# Reading the interface between a minibinder and a HIT domain protein

The target is a bacterial HIT domain-containing protein. Its site is a largely hydrophobic surface formed by strands, neighbouring loops and a helix.

Target sequence: MSFSLHPTLKKDCIELGQLELCRVLLMNDSQFPWLILVPKRENITEIHQLSTTDQQQLIRESSFIAEKLAGLFQADKMNIAALGNMVPQLHIHHVVRYKTDKA

Starting binder, 75 residues: NEEEKIARIKELLVQVRKSIAELEEIMGDTEEVRSLERIVEKLVDLHEGGKISSPQTIIGLFAVDAIVNVEKASQ

Backbone model:
């Protein structure tokens, strides 16, 4: 049992399933359409710690999700980021944004 | 508007349930298939209970459908 989702992510998100590399989460309490991808790799806190192959797969899965979300919600922008200092487990936010949104 | 979002949810429900049924035809009655069905029903229950918004429900159902279709393609 090598990979497990951080408890804070379990608490704050709804698990939707998984892709080849990433677990796919829905941010539970959000003013914006917001998905999170978590690579299913043990002890990874940063993108650079992933193998080159996994880094490439992460971008493929992130781009797939971003394209689908942008189309579905007719996004003005996709905000994609690995943010936060409180949950060390690597997680990549995907947030649909509009020009009318607050910063 | 909210009426349009609810109509979109109903359409996505039909679509995702069909996608899962197609995956079940390929994989059989597996824990993976049952888990996807449970996730869809959880999203519906949370929406009906006011725990998640219509936009959140739309994104959730759409994401599940996308995941299912990726899994179908890998079979």
């Amino acid at each position: 049992m090598s990979f497990s989702l951080h408890p804070t992510l379990k608490k704050d998100c709804i698990e939707l399933g998984q892709l080849e590399l990433c677990r796919v989460l829905l941010m539970n309490d959000s003013q914006f359409p917001w998905l999170i991808l978590v690579p299913k790799r043990e002890n990874i806190t940063e993108i650079h710690q992933l193998s080159t192959t996994d880094q490439q797969q992460l971008i493929r899965e992130s781009s797939f999700i971003a394209e689908k979300l942008a189309g579905l919600f007719q996004a003005d922008k996709m905000n994609i980021a690995a943010l936060g200092n409180m949950v060390p487990q690597l997680h990549i936010h995907h947030v649909v944004r509009y020009k009318t949104d607050k910063a | 508007n909210e009426e349009e979002k609810i109509a979109r949810i109903k359409e996505l429900l039909v679509q995702v349930r069909k996608s899962i049924a197609e995956l079940e035809e390929i994989m059989g009655d597996t824990e993976e298939v049952r888990s996807l069905e449970r996730i869809v029903e959880k999203l519906v229950d949370l929406h009906e209970g006011g725990k998640i918004s219509s936009p959140q429900t739309i994104i959730g159902l759409f994401a599940v459908d996308a995941i299912v279709n990726v899994e179908k393609a890998s079979q």

All structures and binding effects described here are predictions, not measurements. Substitutions are always in the binder, and each mutant is made from and compared with the incumbent, the best design so far.

## 1. I59Y

Problem: What does I59Y do in binder helix 3?

Solution: It is predicted to impair binding severely. Ile59 nestles among target Pro33, Trp34, Leu35, Leu69 and Phe73, whereas the mutant cannot be placed reliably. Tyrosine is probably too bulky for this pocket.

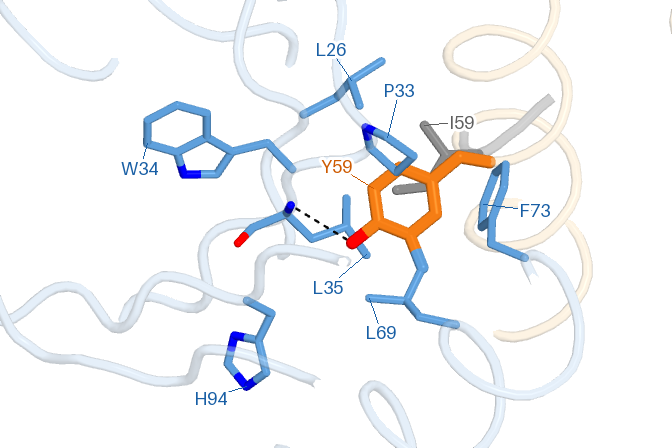
I59Y near target Pro33, Leu35 and Phe73, with the old side chain gray, the new one orange and target residues blue. Dashes in these pictures mark polar contacts in a single prediction; some don't hold up in repeat predictions, and the text doesn't count them.

## 2. L46V/I67M

Problem: Both residues stay hydrophobic in L46V/I67M, so what follows?

Solution: The modelled interface deteriorates sharply, leaving no dependable binding mode. Originally, Leu46 in helix 2 meets target Ile14, and Ile67 in helix 3 covers target Leu16, Gly17 and Val24. Shape may matter alongside hydrophobicity, but neither substitution can be blamed alone.

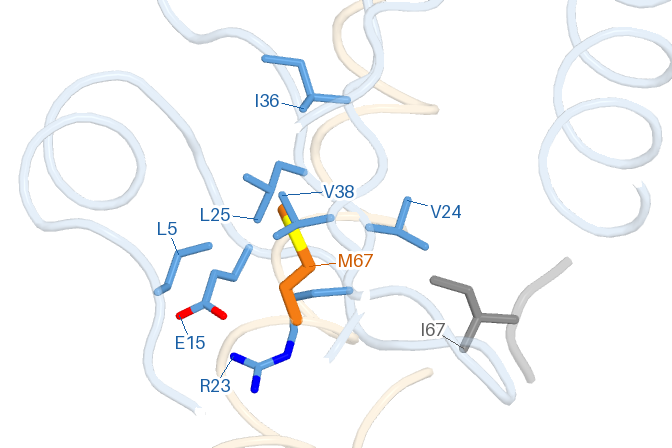
I67M, overlaid on the incumbent's pose, with target Glu15, Val24 and Leu25.

## 3. I67Y/V70N

Problem: How does I67Y/V70N fare, late in helix 3?

Solution: It is expected to be a much weaker binder. Ile67 lies on the target's strands and Val70 on target Leu19 and Phe64; the mutant's placement is uncertain. Added bulk and polarity may both suit this greasy patch poorly.

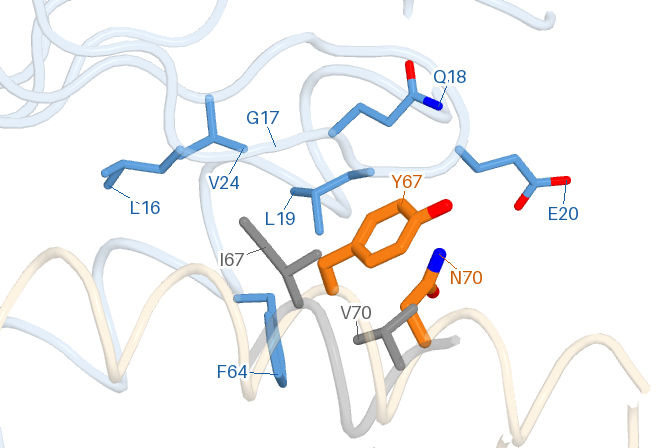
I67Y/V70N with target Leu16, Leu19, Val24 and Phe64.

## 4. K51Y/I52N

Problem: What about K51Y/I52N, in the loop before helix 3?

Solution: Predicted binding is greatly impaired, and no trustworthy complex emerges. Both original residues graze target Asn28, and Ile52 also brushes target Ile14. Such faint contacts do not explain the loss.

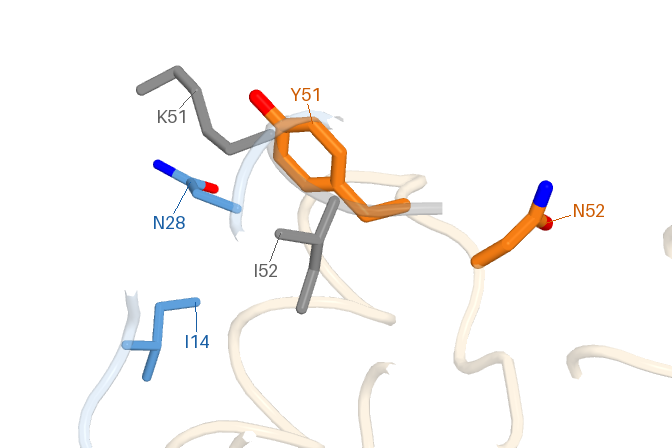
K51Y/I52N, overlaid on the incumbent's pose, with target Ile14 and Asn28.

## 5. P55T

Problem: What happens with P55T, early in helix 3?

Solution: The modelled interface improves greatly, and this mutant becomes the incumbent. Pro55 hardly reaches target Phe73, while threonine rests against it. Binder Ile59 trades target Trp34 and Leu69 for Leu26, and binder Ile58 leaves Phe73. Removing proline's rigid ring may let the helix settle differently.

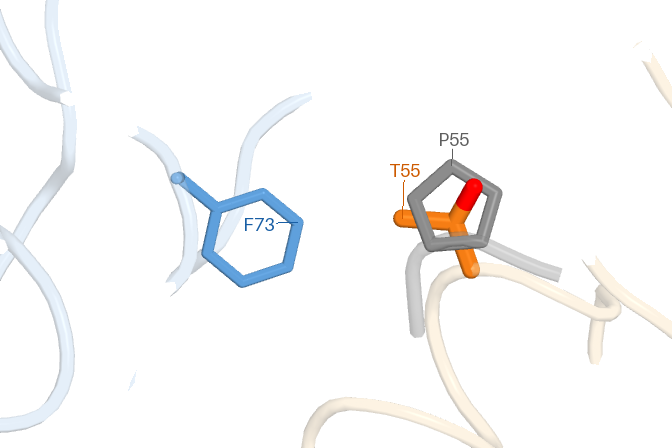
P55T beside target Phe73.

## 6. I52K/F62L

Problem: How does the loop and helix 3 pairing I52K/F62L compare?

Solution: A far weaker binder is expected. Lys52 meets target Ile14 and hydrogen-bonds to Asn28, and Leu62 keeps target Lys68 and Leu72 while adding Leu69, though binder Leu46 loses Ile14. These contacts hardly explain the drop; losing the broad aromatic face or introducing a charge might.

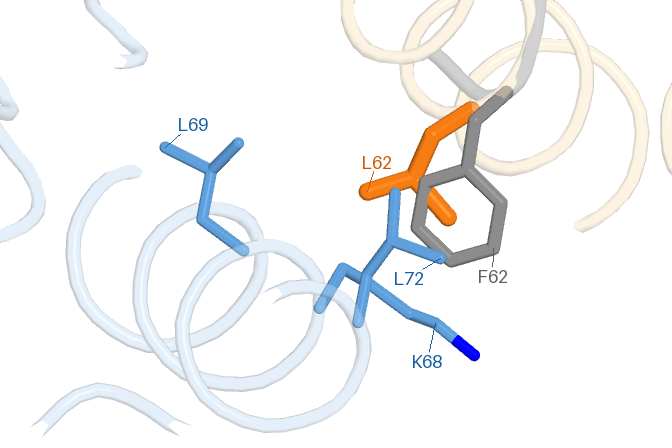
F62L with target Lys68, Leu69 and Leu72.

## 7. I39T/I59T

Problem: What comes of I39T/I59T, which puts threonines in helices 2 and 3?

Solution: The pair is predicted to improve binding and is carried forward. Position 39 keeps target Leu16. Thr59 retains target Leu26, Leu35 and Phe73 but releases Pro33, which binder Thr55 picks up. Binder Leu43 and Ile58 gain contact with target Ile14 and Phe73, respectively. Smaller branched side chains may let neighbours approach, although the credit cannot be divided.

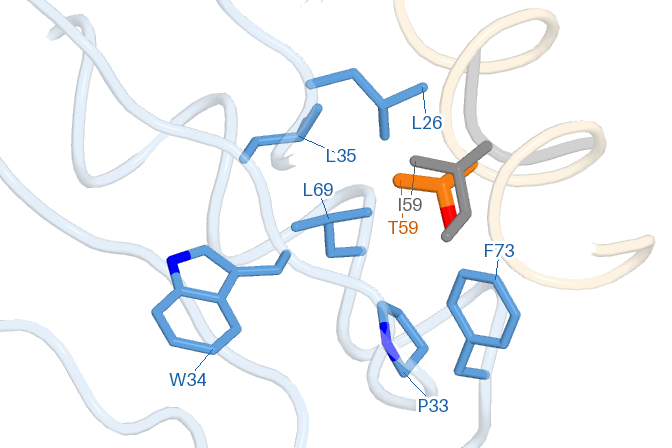
I59T among target Leu26, Pro33, Leu35 and Phe73.

## 8. G60A

Problem: G60A adds a methyl group to helix 3; with what effect?

Solution: Predicted binding is essentially unchanged, so the incumbent stays. Alanine presses on target Leu16 and Leu26, which glycine only skims, and binder Gln56 gains a hydrogen bond to the target's Ser30 backbone. Binder Leu43 loses target Ile14, perhaps offsetting this.

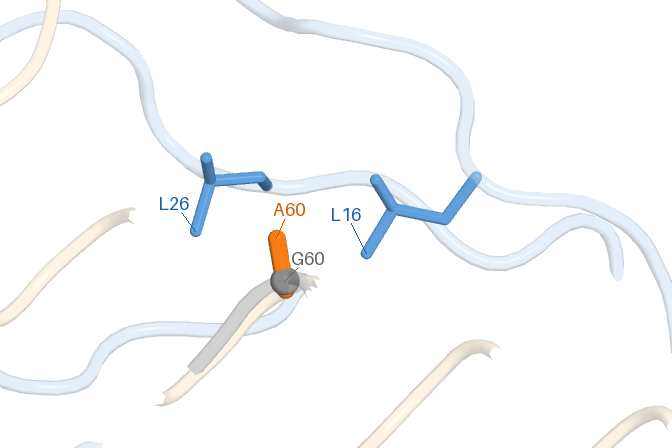
G60A with target Leu16 and Leu26.

## 9. Q56R

Problem: How does Q56R, a new charge in helix 3, behave?

Solution: The modelled interface deteriorates. Arginine keeps glutamine's hydrogen bond to the target's Met27 backbone, adds bonds to Asn28 and touches Ser30. Confining and desolvating a long charged chain may cost more than these contacts return.

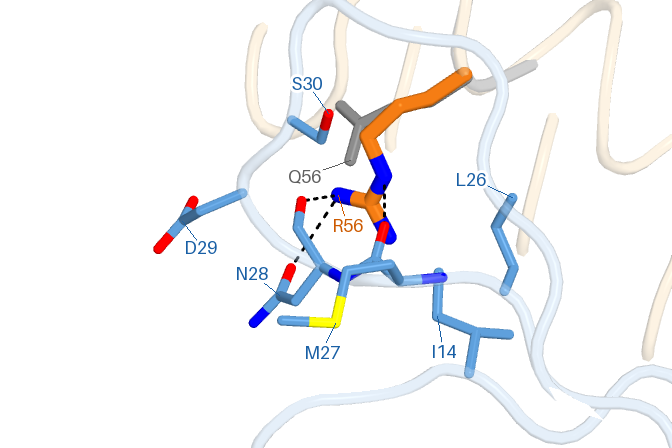
Q56R beside target Met27, Asn28 and Ser30.

## 10. I52S/A63E

Problem: What should we expect from I52S/A63E?

Solution: A much weaker binder is predicted, with no convincing docked arrangement. Ile52 is peripheral, but Ala63 in helix 3 faces target Leu35, where burying a carboxylate is probably costly. The loop substitution may also contribute.

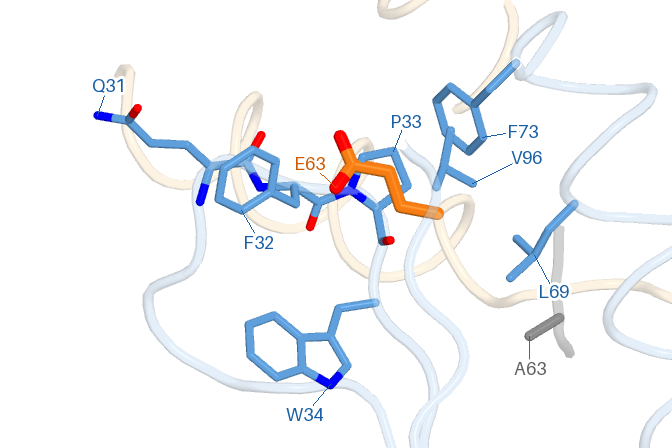
A63E, overlaid on the incumbent's pose, with target Pro33, Trp34 and Leu69.

## 11. R8M/A66L

Problem: Where does R8M/A66L, in helices 1 and 3, lead?

Solution: It is expected to be a stronger binder and becomes the incumbent. Met8 lies against target Leu72, which arginine scarcely reaches. Leu66 keeps alanine's contact with target Phe64 and extends to Lys68. Better nonpolar coverage of the target helix plausibly helps, through either substitution or both.

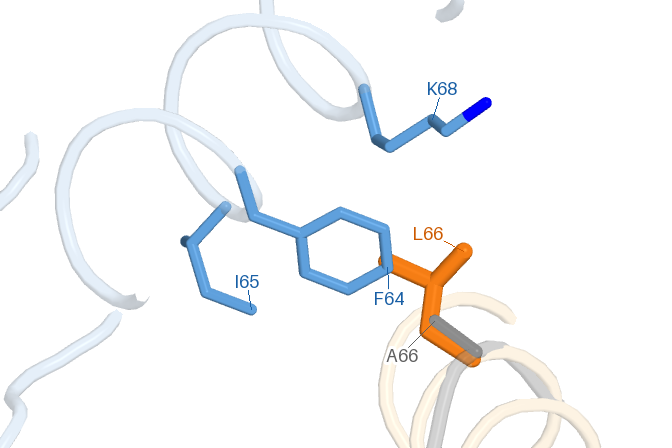
A66L with target Phe64, Ile65 and Lys68.

## 12. G60A

Problem: What does G60A do in this new background?

Solution: The modelled interface again holds level, and glycine stays. Alanine firms up the light contacts with target Leu16 and Leu26, and binder Gln56 engages target Ser30, but binder Leu43 again loses target Ile14, suggesting the same trade.

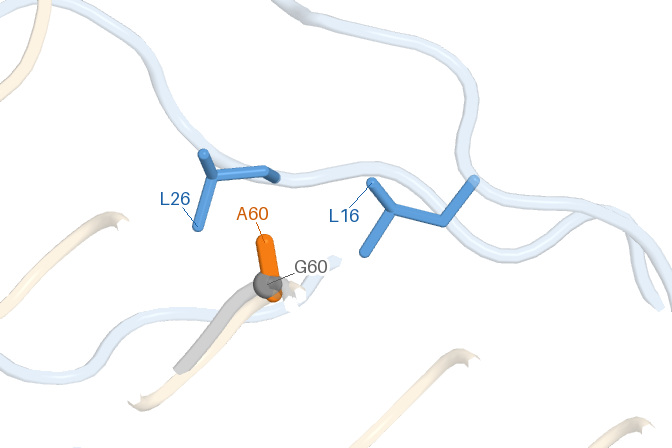
G60A beside target Leu16 and Leu26.

## 13. I52V/Q56M

Problem: How does I52V/Q56M affect the binder?

Solution: Expected binding is about the same, and neither substitution is kept. Val52, like isoleucine, grazes target Ile14 and Asn28. Met56 exchanges hydrogen bonds to the target's Met27 and Asn28 backbone for packing against Leu26 and Asn28, which may compensate.

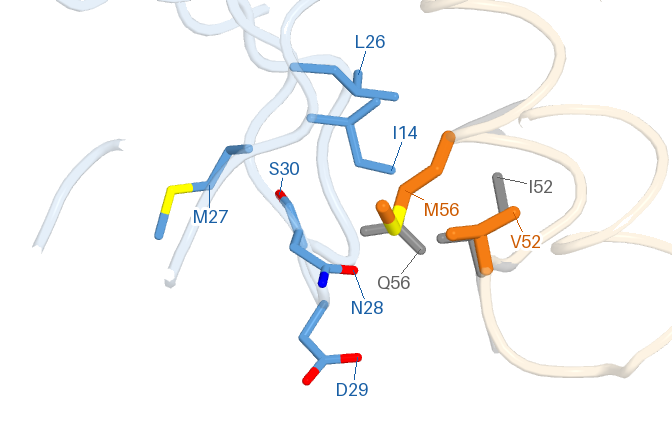
I52V/Q56M with target Ile14, Leu26, Met27 and Asn28.

## 14. A63Y/I67Q

Problem: What results from A63Y/I67Q, a turn apart on helix 3?

Solution: The pair is predicted to impair binding. Tyr63 leaves target Leu35 for Leu16, Val24 and Ile65. Gln67 replaces isoleucine's strand packing with a hydrogen bond to the target's Gln18 backbone. Binder Lys42 and Ile52 gain contacts, but Thr59, Phe62 and Val64 lose some, suggesting a poorly seated helix.

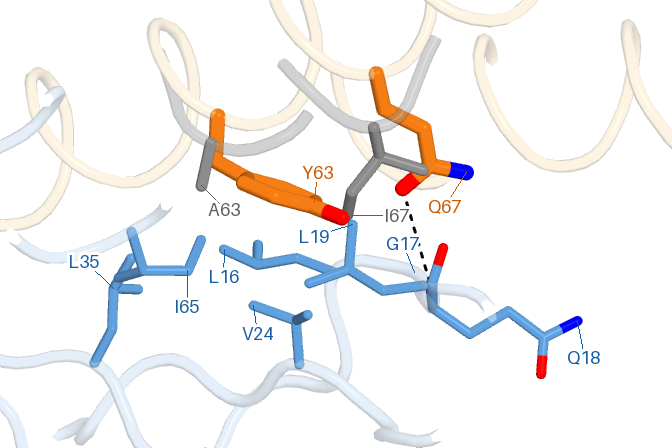
A63Y/I67Q with target Leu16, Gln18, Val24 and Leu35.

## 15. T55L

Problem: How does the larger side chain of T55L fare?

Solution: Predicted binding barely moves, so threonine remains. Leucine keeps target Pro33 and adds Phe32 and Phe73, yet this wider hydrophobic contact brings no evident benefit.

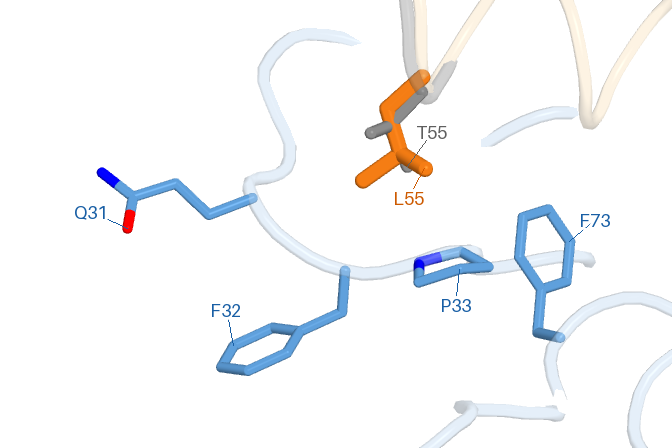
T55L with target Phe32, Pro33 and Phe73.

## 16. V64L

Problem: And V64L, midway along helix 3?

Solution: The mutant is expected to bind comparably and is not adopted. Either side chain rests on target Leu16, apparently with room for the extra carbon. New contacts from binder Lys42 to target Ile14 and binder Gln56 to target Ser30 yield no net gain.

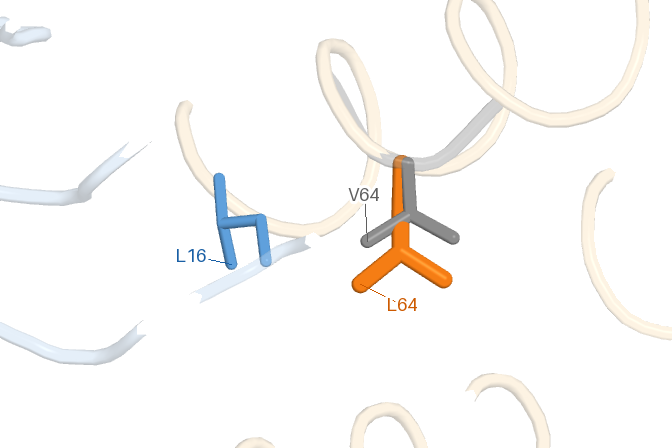
V64L beside target Leu16.

## 17. A63L/I67Q

Problem: What happens when leucine accompanies glutamine, in A63L/I67Q?

Solution: The modelled interface deteriorates severely. Leu63 keeps target Leu35 and adds Leu16. Gln67 hydrogen-bonds to the target's Leu16 and Gln18 backbone but retains packing only with Gly17. Despite new binder loop contacts, Thr59, Phe62 and Val70 lose target Pro33, Leu69 and Leu19, respectively. Both I67Q mutants also enlarge residue 63, so crowding and lost hydrophobic contact cannot be separated.

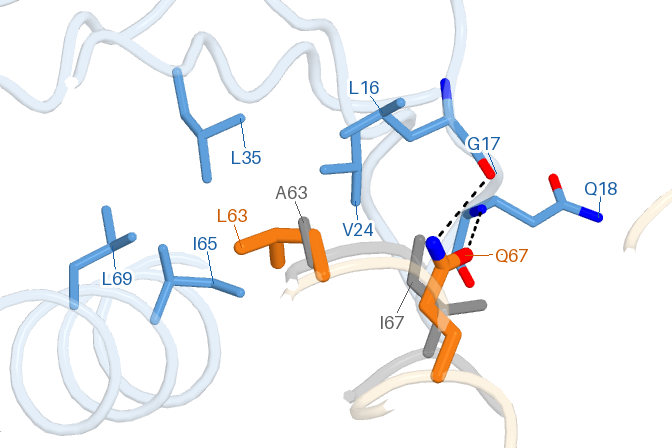
A63L/I67Q with target Leu16, Gly17, Gln18 and Leu35.

## What this target wants

The best design is mutant 11, carrying R8M/I39T/P55T/I59T/A66L, and it is predicted to bind far better than the start.

Final sequence: NEEEKIAMIKELLVQVRKSIAELEEIMGDTEEVRSLERTVEKLVDLHEGGKISSTQTITGLFAVDLIVNVEKASQ

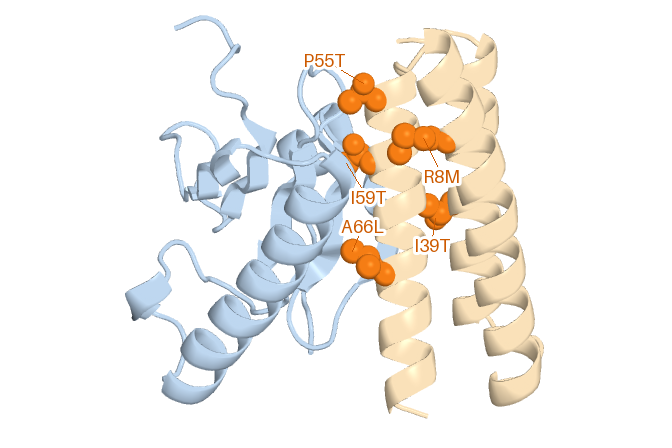
The final complex, with the target pale blue, the binder pale orange and side chains that differ from the start as orange spheres.

The predictions favor an interface carried by binder helix 3. Against the target helix, they favor substantial nonpolar side chains: Phe62, Leu66 and Val70, joined by Met8 from helix 1. Over the strands, they favor small Ala63 and branched, hydrophobic Ile67, with valine or leucine at 64 and support from Thr39, Leu43 and Leu46 in helix 2.

Near target Pro33 and Phe73, the favored binder has a compact residue at 59 and threonine or leucine in place of proline at 55; P55T is the clearest single gain. Position 56 accommodates glutamine or, alongside Val52, methionine.

The predictions disfavor tyrosine at 59 and arginine at 56. From paired substitutions only, they also caution against bulk or charge at 63, polar residues at 52, and replacing Phe62 or Ile67. Extra contacts alone do not ensure stronger predicted binding.